# A minibinder for a GCN5 family acetyltransferase

The target is a GCN5 family acetyltransferase from Comamonadaceae.

Target sequence: MDFQIRRATANDAPEVALLTRAAYAKWVPVIGREPLPMKADYETAVREHLVDLLHVDGVLAGLVEMIPEPQWLLIENLAVAPAFQGRGCARILLAQAEQTAKALQLQGLRLYTNKQFASNVDLYLHHGFAVDREEPFMGGFTVYMRKPLAPDNGPPVALD

Starting binder: MNPLRRMARYLGGDPEFRRLLRKYRRELRRRGLRDPDDPERQRLAERYEADIRFQLAYFLYAV

In silico complex, binder last:
Amino acid sequence: MDFQIRRATANDAPEVALLTRAAYAKWVPVIGREPLPMKADYETAVREHLVDLLHVDGVLAGLVEMIPEPQWLLIENLAVAPAFQGRGCARILLAQAEQTAKALQLQGLRLYTNKQFASNVDLYLHHGFAVDREEPFMGGFTVYMRKPLAPDNGPPVALD
Amino acid sequence: MNPLRRMARYLGGDPEFRRLLRKYRRELRRRGLRDPDDPERQRLAERYEADIRFQLAYFLYAV
Repeated sequence: MDFQIRRATANDAPEVALLTRAAYAKWVPVIGREPLPMKADYETAVREHLVDLLHVDGVLAGLVEMIPEPQWLLIENLAVAPAFQGRGCARILLAQAEQTAKALQLQGLRLYTNKQFASNVDLYLHHGFAVDREEPFMGGFTVYMRKPLAPDNGPPVALD
Repeated sequence: MNPLRRMARYLGGDPEFRRLLRKYRRELRRRGLRDPDDPERQRLAERYEADIRFQLAYFLYAV
């Protein structure tokens, strides 16, 4: 298998929208609505956020949408095409997000998830995220998760 | 930037997002939080960001 990752540009926005809608469609019958990623304006999102595309053997297989914050890289959207789901693409995309956070000198990755869907929390735990906190909301819990990068207990020794 | 202003740029066309944004604005008025630099305003915006993400997307991934 040959993997390629590249940064999306404005011309990619229609494909980003189509991939996201296809990937999230499975959740519509589960939650009774289109989840938020299916409803976003991806022309705006691709311009204003960091969107990386994964191609496997020349086929668009997935994407990660990242928003830099002052200390953390927020994972806004993580979508894998249905034909590629369950085949390790999420690991590749999360590794890309890690490298992006390192290049931006951020502390690590963060995301939100829903405690009601325990498989979601388990997925991120398996990828090295830890639960930061939980907040009750409307009979459920929002789970805040973080993945710190290579903790540094102090600044490097000043050189030169 | 206020996280709700950021989200509005790419989510502002969704009626459910707009409804929750109106709830946030009503709460600002109820609390008298008029100064945009008030830290309490920022904390409320962050809370509403999390609530919106919870209510409108139970998963932020599809893998």

All structures and binding effects here are computed by a model, with nothing measured at the bench.

## The third helix and the C-terminal tail

Trial 1 changes binder Arg53 to Ala and Leu56 to Phe. The arginine forms a salt bridge with target Glu76 and rests against Tyr112, while the leucine meets target Leu36 through packing and a backbone hydrogen bond. Computed binding goes down sharply. The model cannot place the variant reliably; the missing charge or the bulkier ring could be responsible.

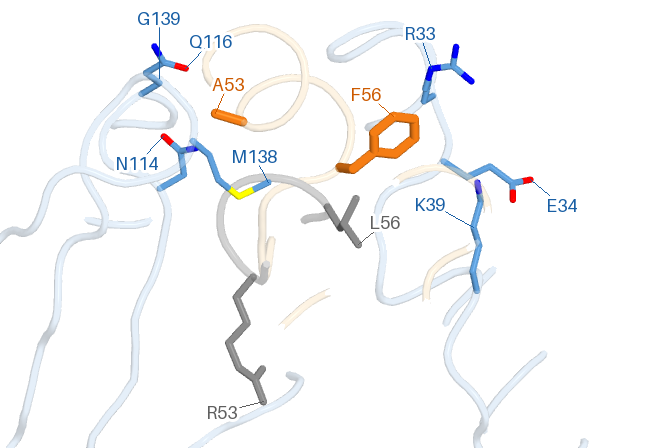
Arg53 to Ala and Leu56 to Phe, with old side chains gray, new ones orange, and target residues including Arg33 and Met138 blue. Here and below, any dashes link polar atoms that lie close in one sampled model; some don't hold up in repeat predictions, and the text doesn't count them.

Trial 2 takes binder Glu49 to Asn and Ala62 to Ser. Glu49 lies against target Tyr112, and Ala62 sits by target Ala23 and Tyr24, its backbone bonded to Leu78 and Val80. The pair ranks far worse, with no dependable binding mode. Perhaps asparagine is too short, or serine too polar for its surroundings.

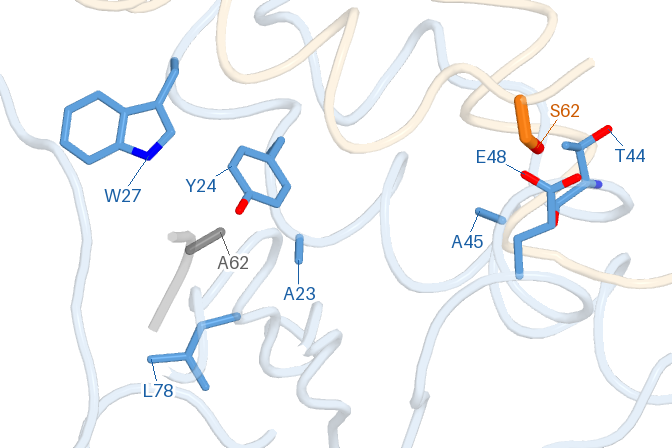
Ala62 to Ser, overlaid on the parent's pose, near target Ala23, Tyr24 and Leu78.

In trial 3, binder Asp51, beside target Phe137, becomes Gln, and Phe59, against target Trp27 and Phe117, becomes Asp. This variant outperforms the parent in silico and replaces it. Gln51 keeps its neighbor, while Asp59 only grazes target Tyr24 and Asn120. Elsewhere, binder Asp14 gains a salt bridge to target Arg33. A neutral amide may suit Phe137 better than a charge, but neither substitution is tested alone.

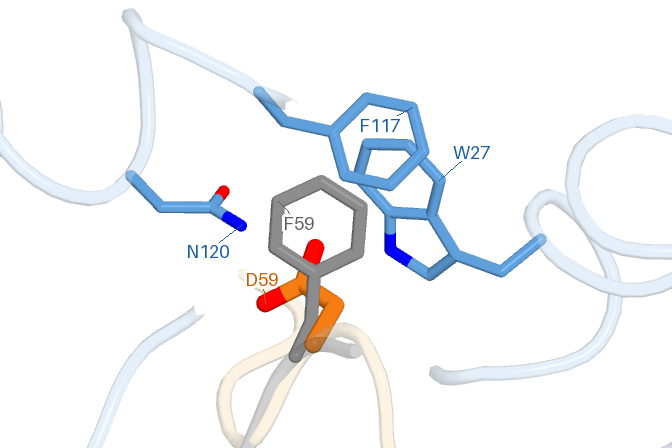
Phe59 to Asp, with target Trp27, Phe117 and Asn120.

Trial 4 changes binder Phe54 to Arg and Tyr58 to Phe. Phe54 nestles among target Asn114, Phe137, Gly140 and Phe141, and Tyr58 touches target Ile31, Asn114 and Phe117. The combination is expected to hurt badly, and its placement is uncertain. Putting a charge in a largely nonpolar patch is a plausible cause, though the lost hydroxyl may also count.

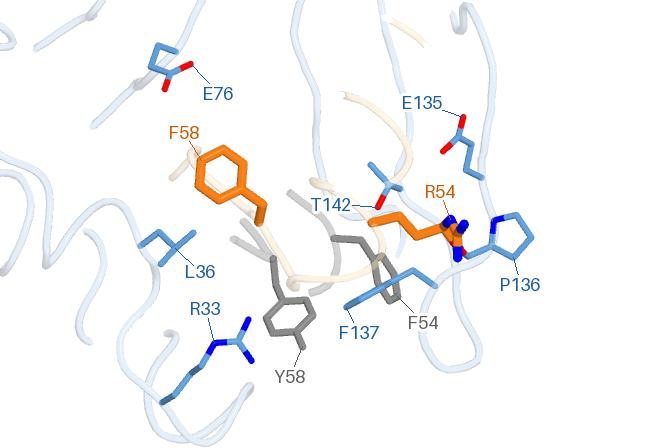
Phe54 to Arg and Tyr58 to Phe, with target Leu36, Glu76 and Phe137.

Trial 5 pairs binder Gln55 to Glu with Leu60 to Pro. Gln55 touches target Met138; Leu60 leans on target Tyr112 and makes a backbone hydrogen bond to Tyr24. Computed binding goes up, and both substitutions carry forward. Glu55 has no lasting partner, Pro60 stays against Tyr112, and binder Asp59 now hydrogen bonds to target Thr113 and Asn120. Proline restricts the backbone, which may help position the tail.

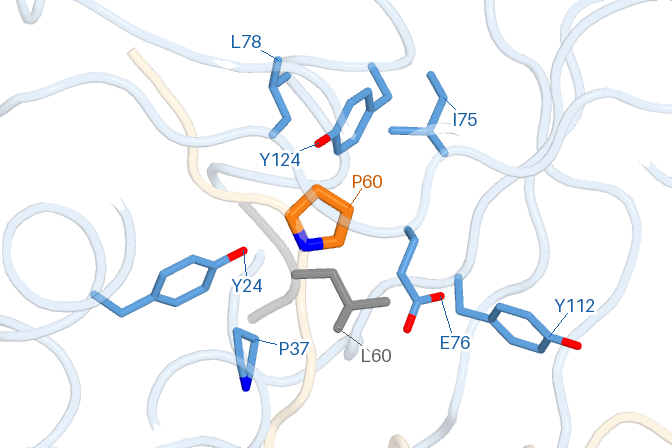
Leu60 to Pro, with target Tyr24, Leu78 and Tyr112.

## Contacts from the first helix, third helix and tail

Trial 6 turns both binder Arg6 and Phe54 into Gln. Arg6 touches target Ile67 and pairs with Glu69, although the like-charged Arg110 is close. Phe54 spans target Asn114 and the stretch from Phe137 to Phe141. The variant underperforms in silico by a wide margin. Gln6 merely brushes target His49, and Gln54 gives up Asn114, Met138 and Gly139. Both the lost salt bridge and the thinner packing probably matter.

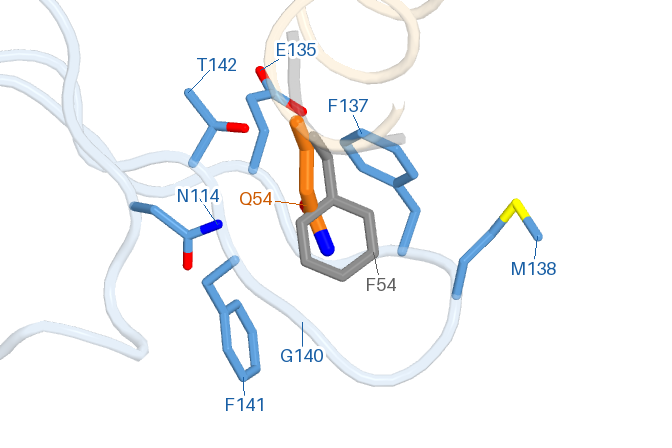
Phe54 to Gln, with target Asn114, Phe137, Met138 and Phe141.

Trial 7 changes binder Tyr10 to Glu and Tyr58 to Gln. Both tyrosines now hydrogen bond to target Glu76. Tyr10 also contacts target Asp41, Thr44, Ala45 and His49, while Tyr58 covers target Leu36 and Pro37. The result ranks far worse, and no trustworthy complex emerges. The rings are gone, and Glu10 would likely bring a negative charge toward Glu76.

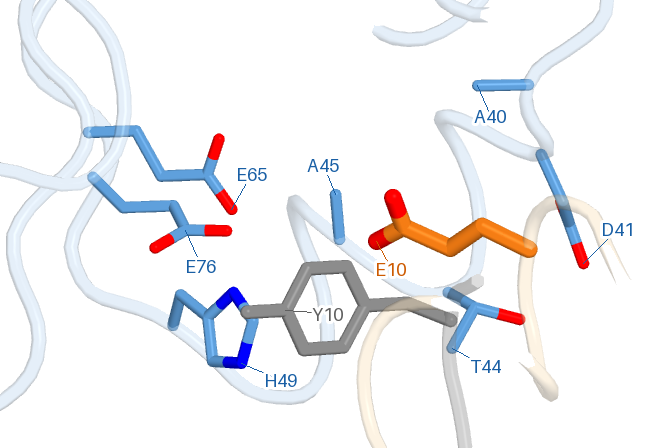
Tyr10 to Glu, with target Thr44, His49 and Glu76.

In trial 8, binder Arg47, salt-bridged to target Glu135, becomes Lys, and Leu56, against target Arg33 and Leu36, becomes Glu. Computed binding drops steeply, leaving the pose in doubt. Since lysine keeps the charge, the loss of leucine's nonpolar surface is the more obvious suspect, though the effects cannot be separated.

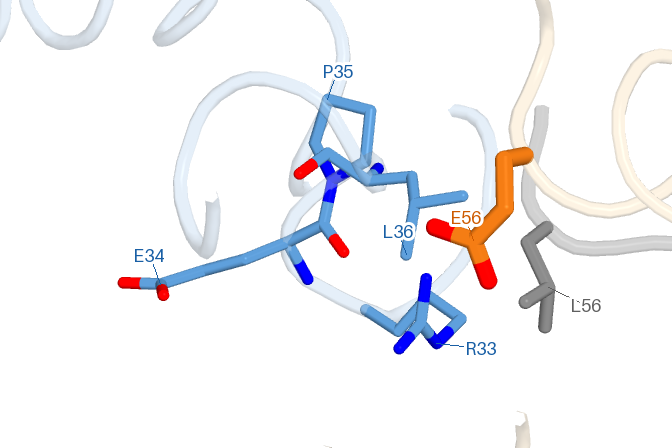
Leu56 to Glu, overlaid on the parent's pose, beside target Arg33 and Leu36.

Trial 9 makes binder Arg53 into Glu and Pro60 into Asn. Both old residues touch target Tyr112, and Arg53 pairs with target Glu76. This is expected to hurt severely, and the model settles on no clear arrangement. Reversing the charge could turn attraction to Glu76 into repulsion, while asparagine may loosen the tail.

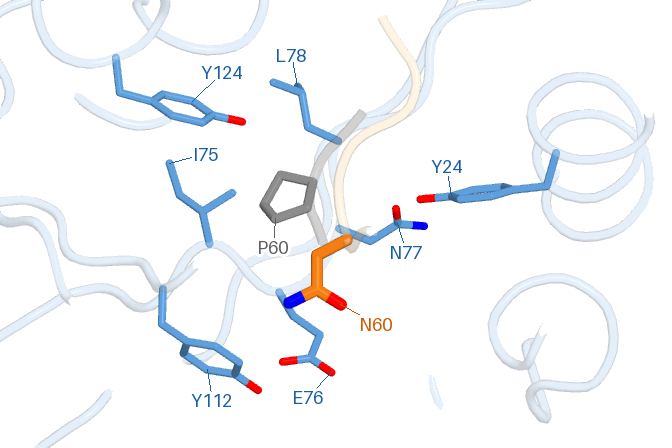
Pro60 to Asn, with target Tyr24, Leu78 and Tyr112.

Trial 10 changes binder Tyr10, the hydrogen bond partner of target Glu76, to Arg, and Tyr61, which touches target Leu78, to Ala. The design ranks far below the parent and cannot be placed with confidence. Arginine might complement Glu76, but that apparently does not make up for removing both aromatic rings.

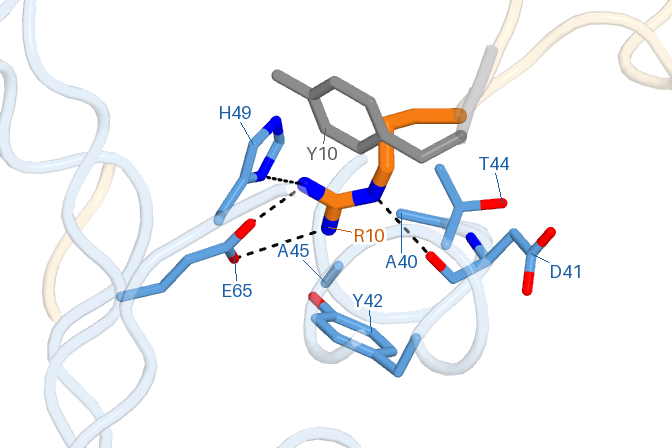
Tyr10 to Arg, with target Asp41, Thr44 and His49.

Trial 11 substitutes binder Arg6 to Tyr and Glu49 to Ser. Arg6 is bridged to target Glu69, and Glu49 now hydrogen bonds to target Tyr112. Computed binding goes far down, without a reliable pose. Tyrosine cannot form the salt bridge, and serine is probably too short to reach Tyr112.

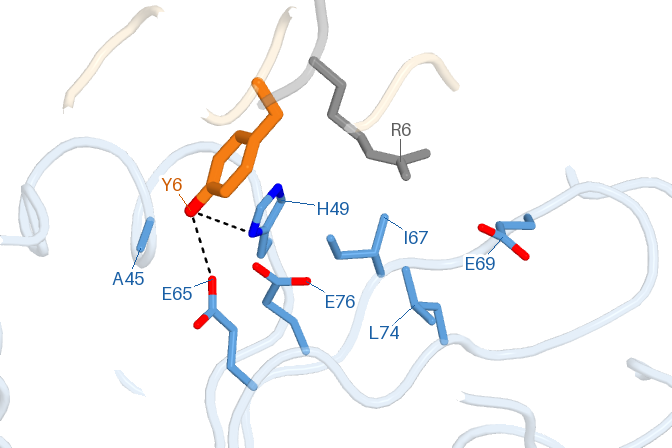
Arg6 to Tyr, with target Ile67, Glu69 and Leu74.

Trial 12 trims binder Tyr10 to Phe and Leu56 to Ala. Tyr10 hydrogen bonds to target Glu76, and Leu56 holds target Arg33 and Leu36 through packing and backbone bonds. The variant heavily underperforms in silico. Phe10 keeps most of its contacts but loses the bond to Glu76, while Ala56 retains only a touch on Leu36. Binder Asp14 also lets go of Arg33. The hydroxyl, the leucine's bulk or both appear important.

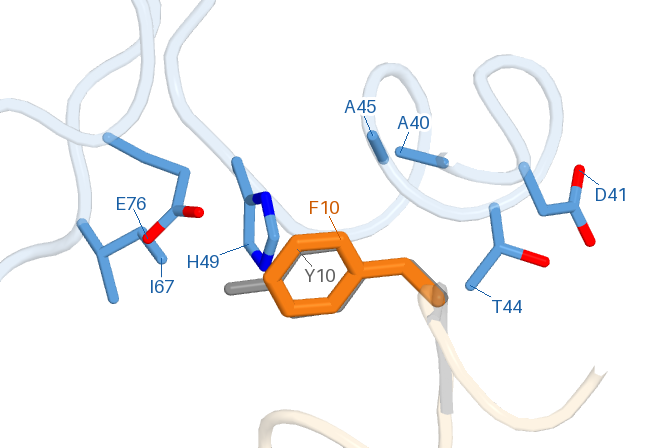
Tyr10 to Phe, with target Thr44, His49 and Glu76.

## The tail and the region around target Leu36

Trial 13 changes binder Asp59 to Phe and Pro60 to Ala. Asp59 hydrogen bonds to target Tyr24, Thr113 and Asn120, and Pro60 rests on target Tyr112. The pair ranks better and becomes the parent. Phe59 now lies against target Tyr112, Thr113, Asn114 and Thr142, a different site from the one it occupied at the start. Ala60 makes backbone hydrogen bonds to target Tyr112 and Tyr124. The same residue can seemingly play different roles as the tail rearranges.

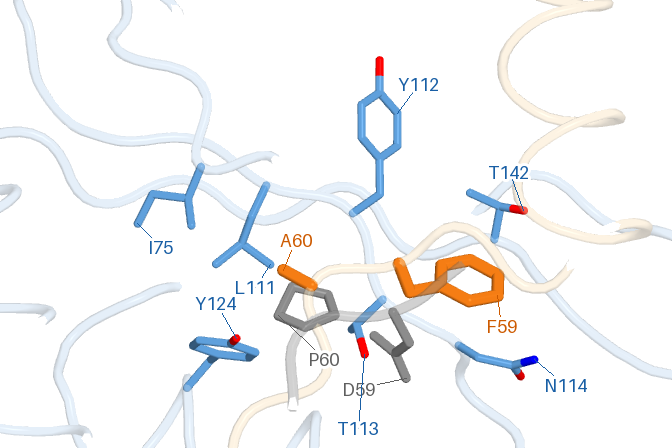
Asp59 to Phe and Pro60 to Ala, with target Tyr112, Thr113, Asn114 and Tyr124.

In trial 14, binder Leu11, which touches target Leu36 and Ala40, becomes Ala, and Glu55, only skimming target Arg33, becomes Arg. Computed binding goes down. Ala11 no longer reaches Ala40, and Arg55 stays marginal. The smaller nonpolar contact may be the cause, though contacts also shift in the tail.

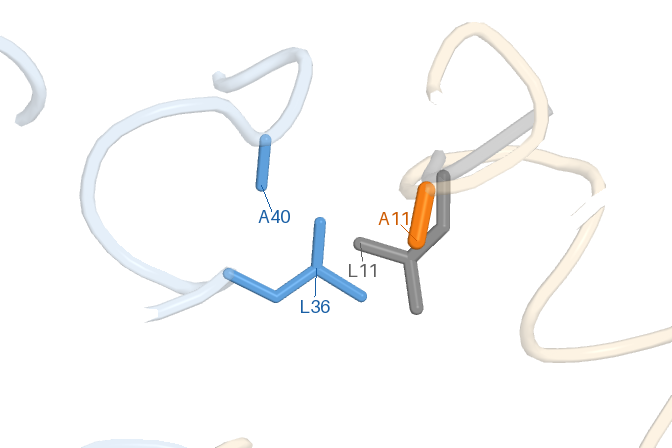
Leu11 to Ala, with target Leu36 and Ala40.

Trial 15 takes binder Arg34 to Ser and Ala60 to Pro. Arg34 makes no persistent contact, while Ala60 bonds through its backbone to target Tyr112 and Tyr124. These substitutions are expected to help, and both are kept. Ser34 is also unengaged. Pro60 gives up the Tyr112 bond, keeps the one to Tyr124, and tucks against target Ile75, Asn77, Leu78 and Leu111. That mostly nonpolar fit is the likelier explanation, although an indirect effect of Ser34 remains possible.

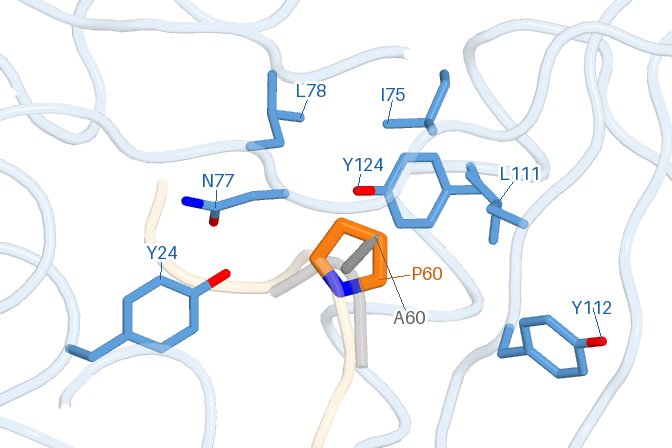
Ala60 to Pro, with target Ile75, Asn77, Leu78 and Leu111.

Trial 16 changes binder Pro60 to Asn and Tyr61 to Phe. Pro60 fills the site just described, and Tyr61 contacts target Tyr24, Trp27, Ile31, Phe117 and Asn120. The variant ranks worse. Asn60 trades packing for hydrogen bonds to target Tyr24, Leu78 and Tyr112, while Phe61 moves toward target Leu78, Leu123 and Tyr124. The new polar contacts apparently do not repay the lost fit.

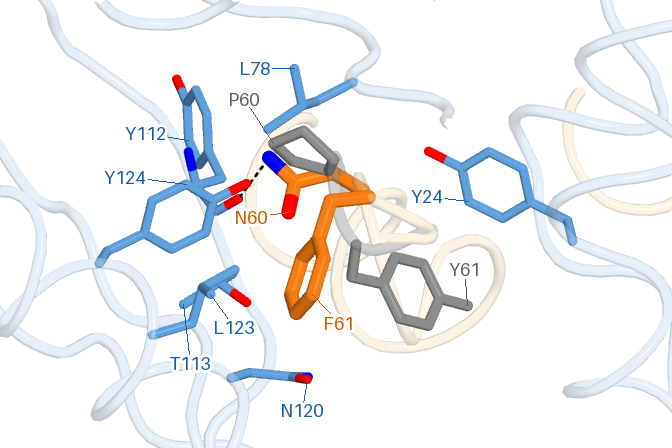
Pro60 to Asn and Tyr61 to Phe, with target Tyr24, Leu78, Tyr112 and Tyr124.

## The whole interface

The best design comes from trial 15. It ranks far better than the start and has a confidently predicted interface. Its net substitutions are Arg34 to Ser, Asp51 to Gln, Gln55 to Glu and Leu60 to Pro.

Final binder: MNPLRRMARYLGGDPEFRRLLRKYRRELRRRGLSDPDDPERQRLAERYEAQIRFELAYFPYAV

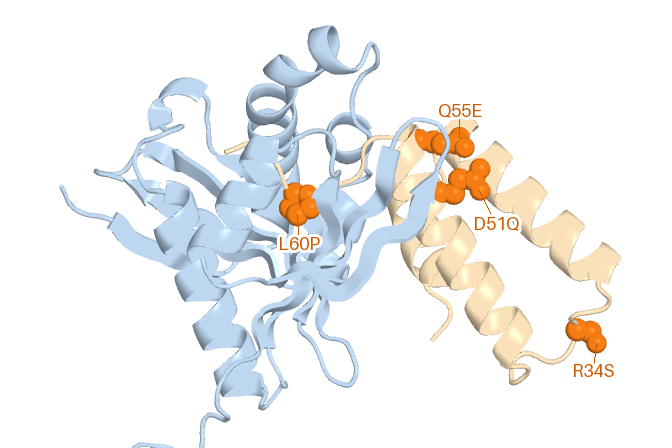
The final complex, with the target pale blue, the binder pale orange and side chains that differ from the start as orange spheres.

## What this target wants

Because every trial changes a pair of residues, preferences at single positions are inferences. Around target Glu76, the predictions favor binder Tyr10 and Tyr58 as aromatic hydrogen bond donors and Arg53 as a positive partner. They also favor keeping binder Arg6 near target Ile67, Arg47 at target Glu135, and Glu49 at target Tyr112.

Nonpolar side chains carry much of the rest: binder Leu11 and Leu56 against target Leu36, and Phe54 along target Phe137 to Phe141. In the tail, the predictions favor Phe59 by target Tyr112, a compact Pro60 by target Leu78 and Leu111, Tyr61 against target Tyr24 and Trp27, and a small Ala62. Binder positions 34 and 55 contribute little direct contact.

The predictions argue against placing negative charge near target Glu76, shrinking the leucines, making binder position 54 polar or charged, and exchanging the tail's close packing for an asparagine at position 60.